# Mutating a minibinder against a SpoIIAA-like protein

The target is a SpoIIAA-like protein from Gemmatimonadota.

Target sequence: MRWTVEFDDARGAAIVRTSGVFDHAAHARMVEDIVSRPEWRPGHPVLFDHRDLDFGDAGYQHMLAAADNHRAHDQQIGAARSALVMKSPADFGRARQFEQMVEGVVRADLAVFTDEDAAWRWLAAGSRAT

Starting binder sequence: MRRISDIYFVLVGDILYWRVFQRLEGEEEWRLVKEDEIDLSPFETEEDHEEVIRVFFDGLPAQYGNRRVYLLRR

Co-folded model of the target and the binder:
Amino acid sequence: MRWTVEFDDARGAAIVRTSGVFDHAAHARMVEDIVSRPEWRPGHPVLFDHRDLDFGDAGYQHMLAAADNHRAHDQQIGAARSALVMKSPADFGRARQFEQMVEGVVRADLAVFTDEDAAWRWLAAGSRAT
Amino acid sequence: MRRISDIYFVLVGDILYWRVFQRLEGEEEWRLVKEDEIDLSPFETEEDHEEVIRVFFDGLPAQYGNRRVYLLRR
Repeated sequence: MRWTVEFDDARGAAIVRTSGVFDHAAHARMVEDIVSRPEWRPGHPVLFDHRDLDFGDAGYQHMLAAADNHRAHDQQIGAARSALVMKSPADFGRARQFEQMVEGVVRADLAVFTDEDAAWRWLAAGSRAT
Repeated sequence: MRRISDIYFVLVGDILYWRVFQRLEGEEEWRLVKEDEIDLSPFETEEDHEEVIRVFFDGLPAQYGNRRVYLLRR
């Protein structure tokens, strides 16, 4: 699993693009990389583009391990609006499974999309009463 | 004591509603402990919708000790 992290000042969001084969240990290192960046602050908006990521046969236990990793970094991540952009029906299902595992447990607000423009519109609309 | 769960799925148009009810073994009262929805409209075909559903609840019934699963179309 490989990733890039870019902070987009015009959009006020981090952009994380993933590729290669999904691995929950690599997911943990990715989260640690993101929150260690000097531009990062708890609550920073993020777009995760997972459309080039190969989830292989990742199932419930892999999503649970990823959710546990998110919980372990909850203080550093903060109330981040996090848009997950997925390609396939199966990967959309995995992302929604992950989302339900963390709902009400972590501070971050997650949403799952297949359309990157919809994800950006959701991130832009994220000025709820904060 | 052990928790017993029932998981229900209801498909209404493109929206999948799902709920989990739980009770303690030996008690009669069920409590709603999870309620959520999945918007399937990003995908146009029933085959794609079925794939999302299959992957989404893979392992969930075992986690909750599920005895009944409904999928109803409306």

All structures, and all judgments of whether a mutation strengthens, weakens or preserves binding, are computed rather than measured.

Round 1. The binder is altered by F43L, in a loop where the phenylalanine rests against target residues S88, P89, F92 and T114. Its predicted grip on the target is greatly loosened, and the starting design remains the parent sequence for the next round. The mutant cannot be placed reliably on the target, so its contacts are unknown. Leucine is hydrophobic too, but probably cannot cover this patch as a broad, flat ring does.

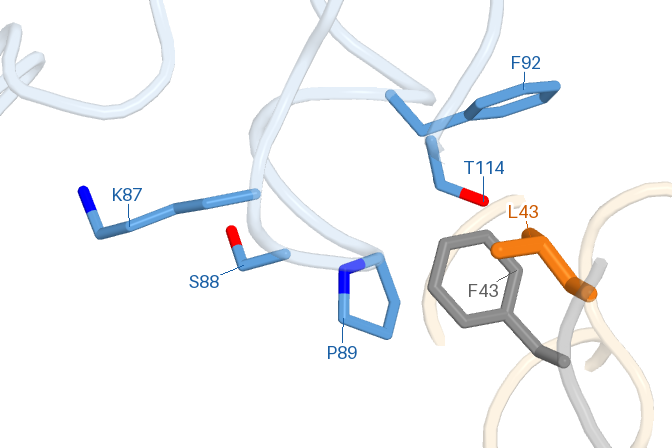
F43L, with the old side chain in gray, the new one in orange, and target residues K87, S88, P89, F92 and T114 in blue. Here and below, any dashes link polar atoms that lie close in one sampled model; the discussion ignores those that don't recur across predictions.

Round 2. Q63D changes a glutamine in the binder's helix that only grazes target Y60. Against the parent sequence, it is predicted to make a far poorer binder, and it is dropped. The aspartate has no stable contact with the target, and binder I38 loses its packing against target R96. A shorter, charged side chain that favors helices less may unsettle the fit, though the light original contact hardly explains so large a loss.

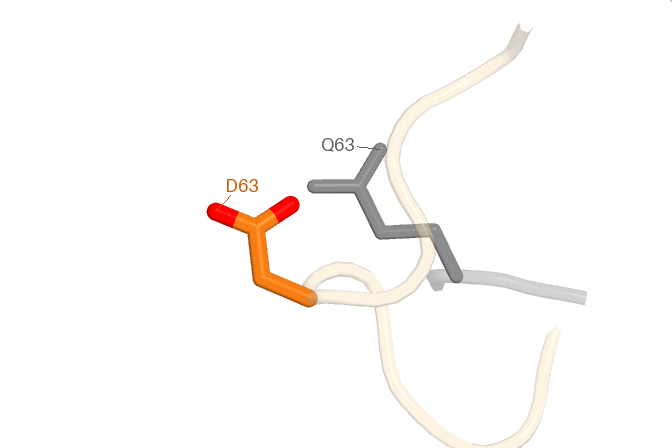
Q63D, with the old binder superimposed on the new pose.

Round 3. L71R replaces a leucine in the binder's fourth strand that has no lasting contact with the target. Predicted binding after the mutation is improved, and L71R enters the parent sequence. The arginine does not engage the target either, and the salt bridge from binder D36 to target R96 disappears. The contacts do not account for the gain, which may arise within the binder's own fold.

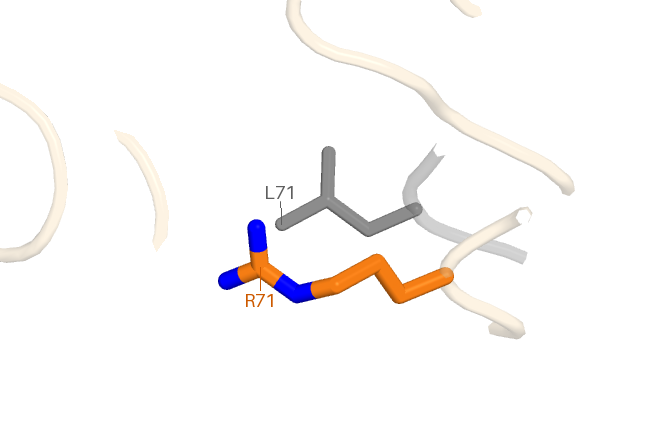
L71R, with no target residue near enough to show.

Round 4. The mutation P61A exchanges a proline in the binder's helix that makes no consistent target contact. The modelled grip tightens, and P61A is carried forward. The alanine itself stays out of the interface, but binder A62 now lies against target Y60, and binder K34 hydrogen-bonds to the backbone of target Q100. Target Q97 bonds to the binder's backbone at G59 instead of at F56 and D58. Proline lacks the amide hydrogen that a regular helix needs, so alanine plausibly lets this stretch settle better against the target.

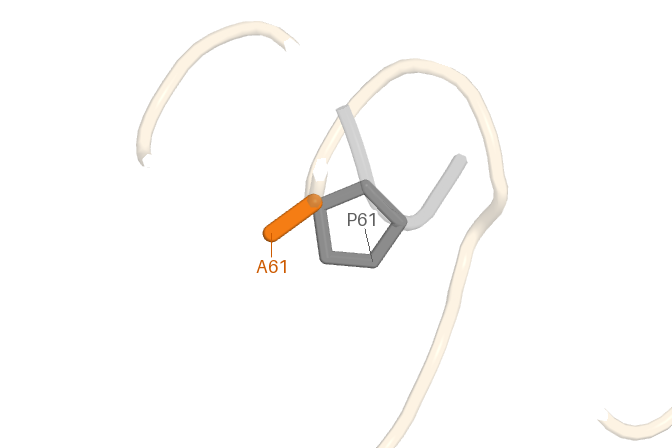
The binder around P61A.

Round 5. R68P puts a proline in the fourth strand, in place of an arginine that does not engage the target. Compared with the parent sequence, the mutant is expected to bind about equally well, and it is not adopted. The proline also stays clear of the target. Although proline often disrupts strands, this position seems to accommodate it.

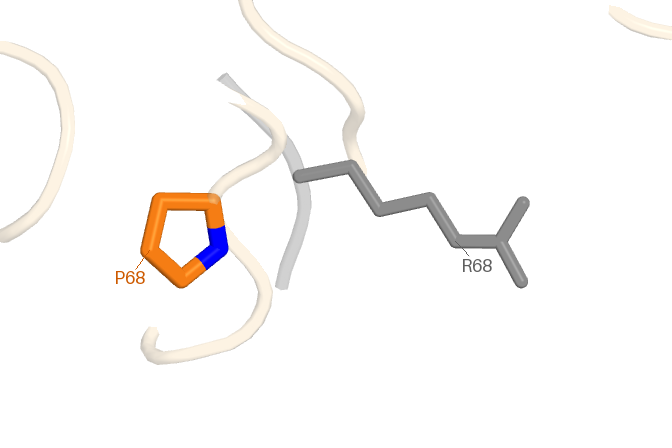
The binder around R68P.

Round 6. F43Y adds a hydroxyl to the loop ring that contacts target S88, P89, F92 and T114. Computed binding afterward is essentially unchanged, and the parent sequence keeps phenylalanine. Tyrosine preserves the packing and adds hydrogen bonds to the backbone of target K87 and S88. The ring appears to be what matters, perhaps because the new bonds only replace ones these groups would make with water.

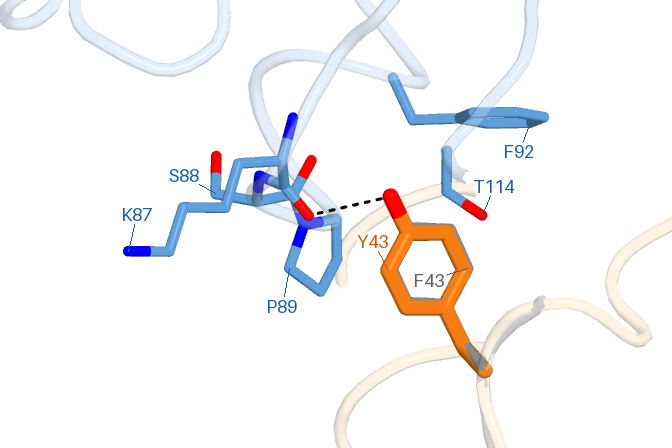
F43Y beside target K87, S88, P89, F92 and T114.

Round 7. The binder's third strand is altered by D39A, at an aspartate that brushes target F92 and R96. The predicted grip stays much as it was, and the mutation is set aside. Alanine touches the same residues just as lightly, while binder P42 gains packing against target F92. The carboxylate apparently contributes little, despite the target arginine nearby.

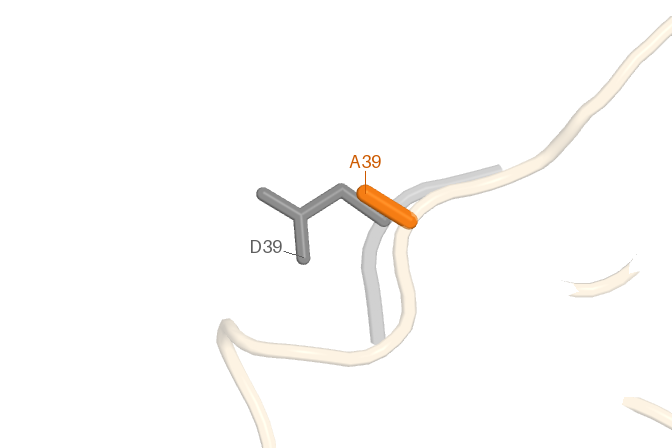
A close view of D39A.

Round 8. A62Q lengthens a helix residue of the binder that sits against target Y60. Against the parent sequence, it is predicted to leave the binder about as good as before, so alanine stays. Glutamine packs against the same tyrosine and finds no new partner, which suggests that a methyl group already supplies what this contact offers.

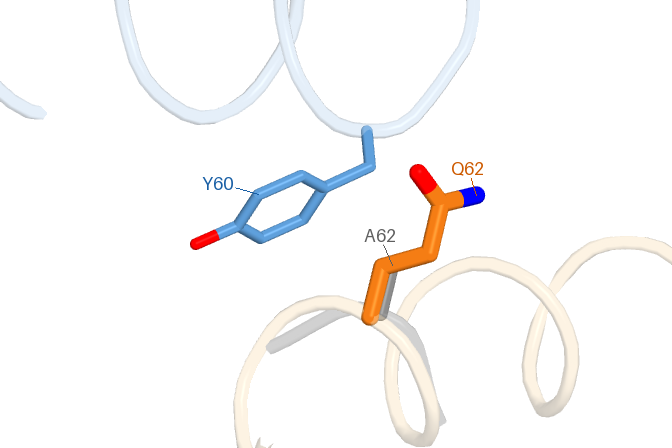
A62Q beside target Y60.

Round 9. F56Q replaces a phenylalanine in the binder's helix that lies across R96, Q97 and Q100 of a target helix. Modelled binding after the mutation is reduced, and F56 is retained. The glutamine hydrogen-bonds to target Q100 and the backbone of target G93, but the packing is gone, and binder G59 and Q63 lose their bonds to target Q97. Binder D36 is also no longer near the like charge of target E103. The ring probably shields the aliphatic stems of these long polar target side chains, a role that hydrogen bonds do not fill.

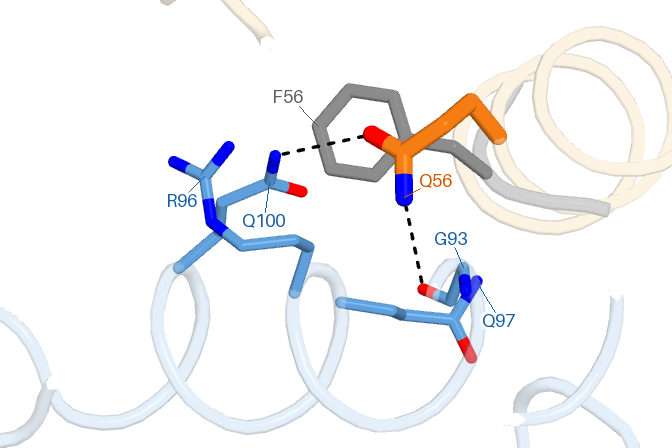
F56Q among target G93, R96, Q97 and Q100.

Round 10. The binder is altered by R67A, which trims a fourth-strand arginine with no stable target contact. Its computed grip is tightened, and R67A joins the parent sequence. The alanine makes no such contact either, and the rest of the interface shows no change. An indirect effect on the binder's fold or charge is possible, but the contacts offer no explanation.

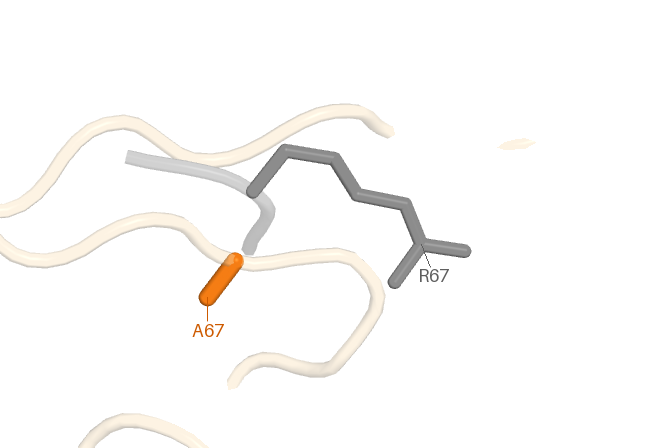
A close view of R67A.

Round 11. E37Y changes a third-strand glutamate whose backbone hydrogen-bonds to target R96. Relative to the parent sequence, the predicted result is a binder of similar strength, and glutamate stays. Tyrosine makes the same bond. Because that interaction uses the binder's main chain, the identity of the side chain probably matters little.

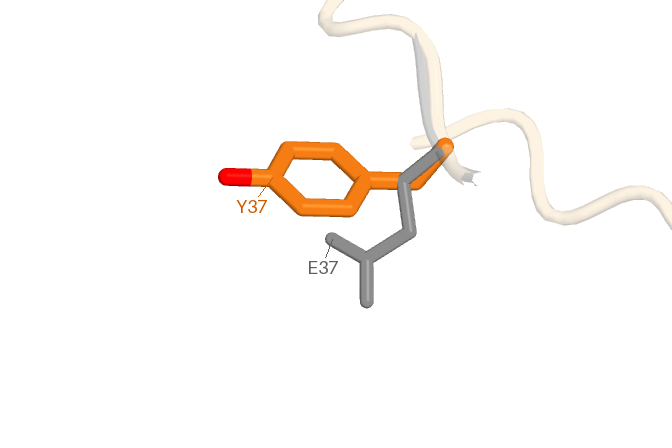
The binder around E37Y.

Round 12. F56Q is applied to the parent sequence that now carries R67A, again removing the ring that covers target R96, Q97 and Q100. Predicted binding is sharply reduced, and the mutation is discarded. As before, glutamine bonds to target Q100 and the backbone of target G93, while binder G59 and Q63 let go of target Q97. Binder D36 trades its closeness to target E103 for a salt bridge with target R96 and a hydrogen bond to target Q100. Even these polar gains seem unable to replace the aromatic packing, though the contacts do not show why the penalty is larger this time.

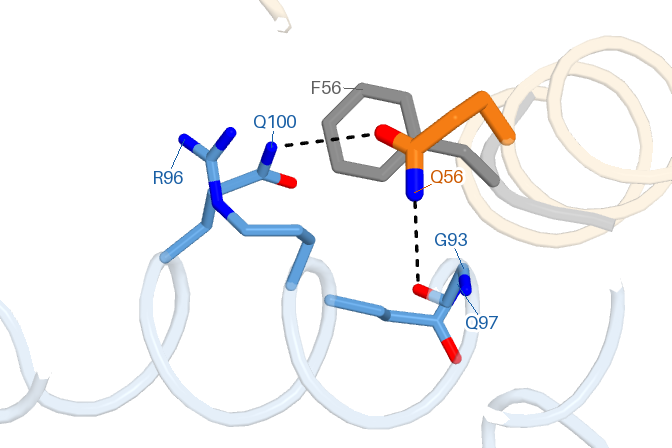
F56Q with target G93, R96, Q97 and Q100.

Round 13. The binder's helix is altered by D48A, where the aspartate leans on target P89. The expected grip is about the same, and the parent sequence is left as it is. Alanine still reaches the proline, so this contact probably depends on the base of the side chain more than on its charge.

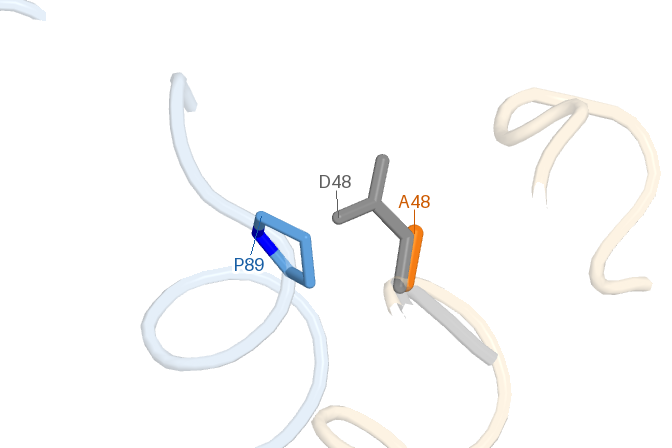
D48A beside target P89.

Round 14. Q63R replaces a glutamine that, in the current parent sequence, packs against target Y60 and hydrogen-bonds to target Q97 and Q100. It is predicted to make a poorer binder and is not kept. Arginine still meets target Y60, but exchanges those bonds for one to the backbone of target Q100. Binder K34 loses its own bond to that backbone, while binder D36 gains one to target Q100. The neutral amide of glutamine, which both donates and accepts hydrogen bonds, likely suits this site better than either arginine or aspartate.

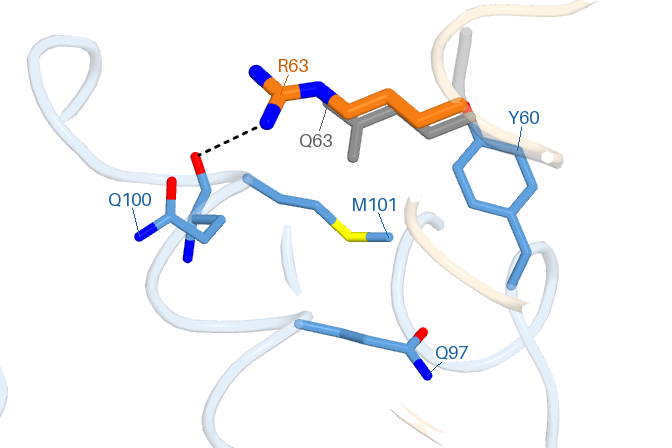
Q63R among target Y60, Q97, Q100 and M101.

Round 15. V52Y enlarges a valine in the binder's helix that nestles against target P89 and F92. Computed binding after the mutation is greatly reduced, and valine stays. Tyrosine keeps those contacts and extends to target G93 and R96. However, binder K34 loses its bond to the backbone of target Q100, and the backbone of binder E37 loses its bond to target R96. The bulky ring may act as a wedge, touching more of the target while displacing the binder's third strand.

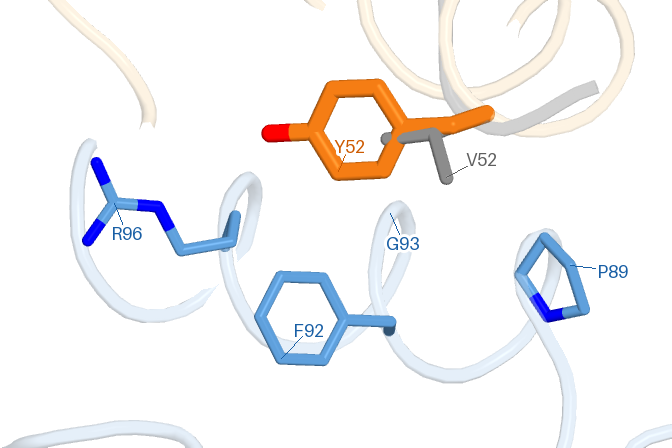
V52Y against target P89, F92, G93 and R96.

Round 16. The binder is altered by Y64E, at a helix tyrosine that only skims target Q100. Its modelled grip is roughly preserved, and the mutation is not taken up. Glutamate has no lasting target contact, but other residues adjust. Binder I38 gains packing with target F92, and binder Q63 meets target M101 and shifts its bond with target Q100 to that residue's backbone. Binder K34 loses its bond there, and binder D36 no longer sits near target E103. These small gains and losses may simply cancel.

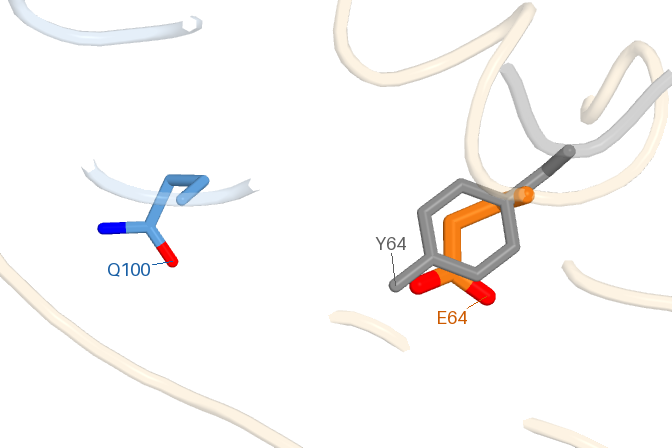
Y64E near target Q100.

Round 17. F43Y is made in the current parent sequence, where the phenylalanine still contacts target S88, P89, F92 and T114. It is predicted to leave the binder no better and no worse, and phenylalanine is retained. Tyrosine again keeps the packing and bonds to the backbone of target K87 and S88, supporting the inference that either ring serves here.

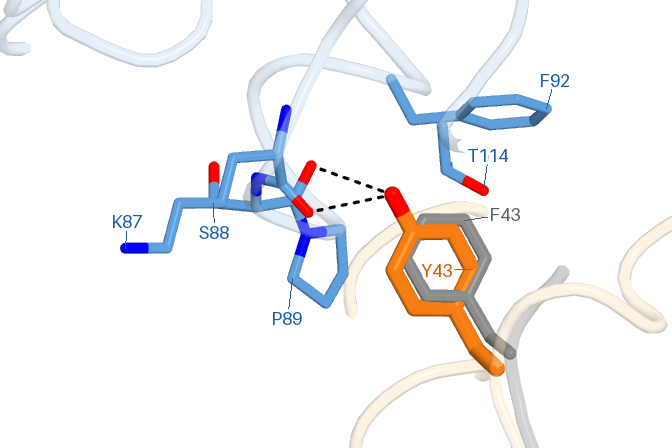
F43Y with target K87, S88, P89, F92 and T114.

The best design of the series carries P61A/R67A/L71R and is predicted to bind far better than the starting design.

Final binder sequence: MRRISDIYFVLVGDILYWRVFQRLEGEEEWRLVKEDEIDLSPFETEEDHEEVIRVFFDGLAAQYGNARVYRLRR

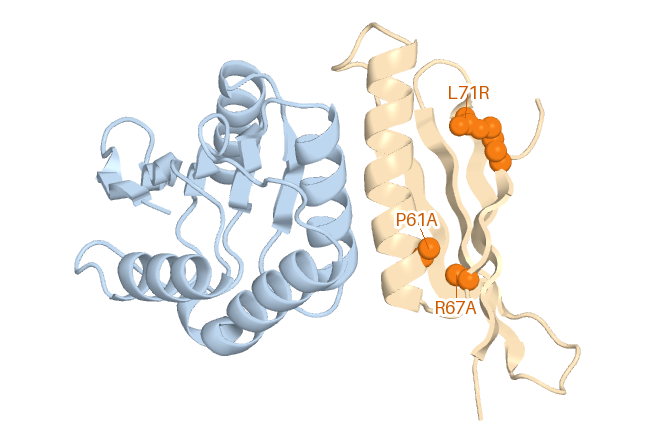
The whole final complex, with the target in pale blue, the binder in pale orange and the side chains of P61A/R67A/L71R as orange spheres.

The predictions favor a binder that lays a helix along target residues P89 to Q100, flanked by a loop and a strand. The loop needs an aromatic ring at binder position 43, where phenylalanine and tyrosine serve alike. The helix does best with a compact valine at 52, phenylalanine at 56 across target R96, Q97 and Q100, and glutamine at 63 to bond with the target's glutamines. Binder W18, I38, P42, E51 and V55 add packing, G59 offers a backbone hydrogen bond and K34 pairs with target E103, but substitutions at these positions are untested.

Binder positions 37, 39, 48, 62, 64 and 68 tolerate the replacements tried. Away from direct contact, the predictions prefer alanine to proline at 61, alanine to arginine at 67, and arginine to leucine at 71. They disfavor leucine at 43, a bulky tyrosine at 52, a polar glutamine at 56, and aspartate or arginine at 63. On this target, extra hydrogen bonds or a wider contact are not expected to help when they cost the packing and bonds already in place.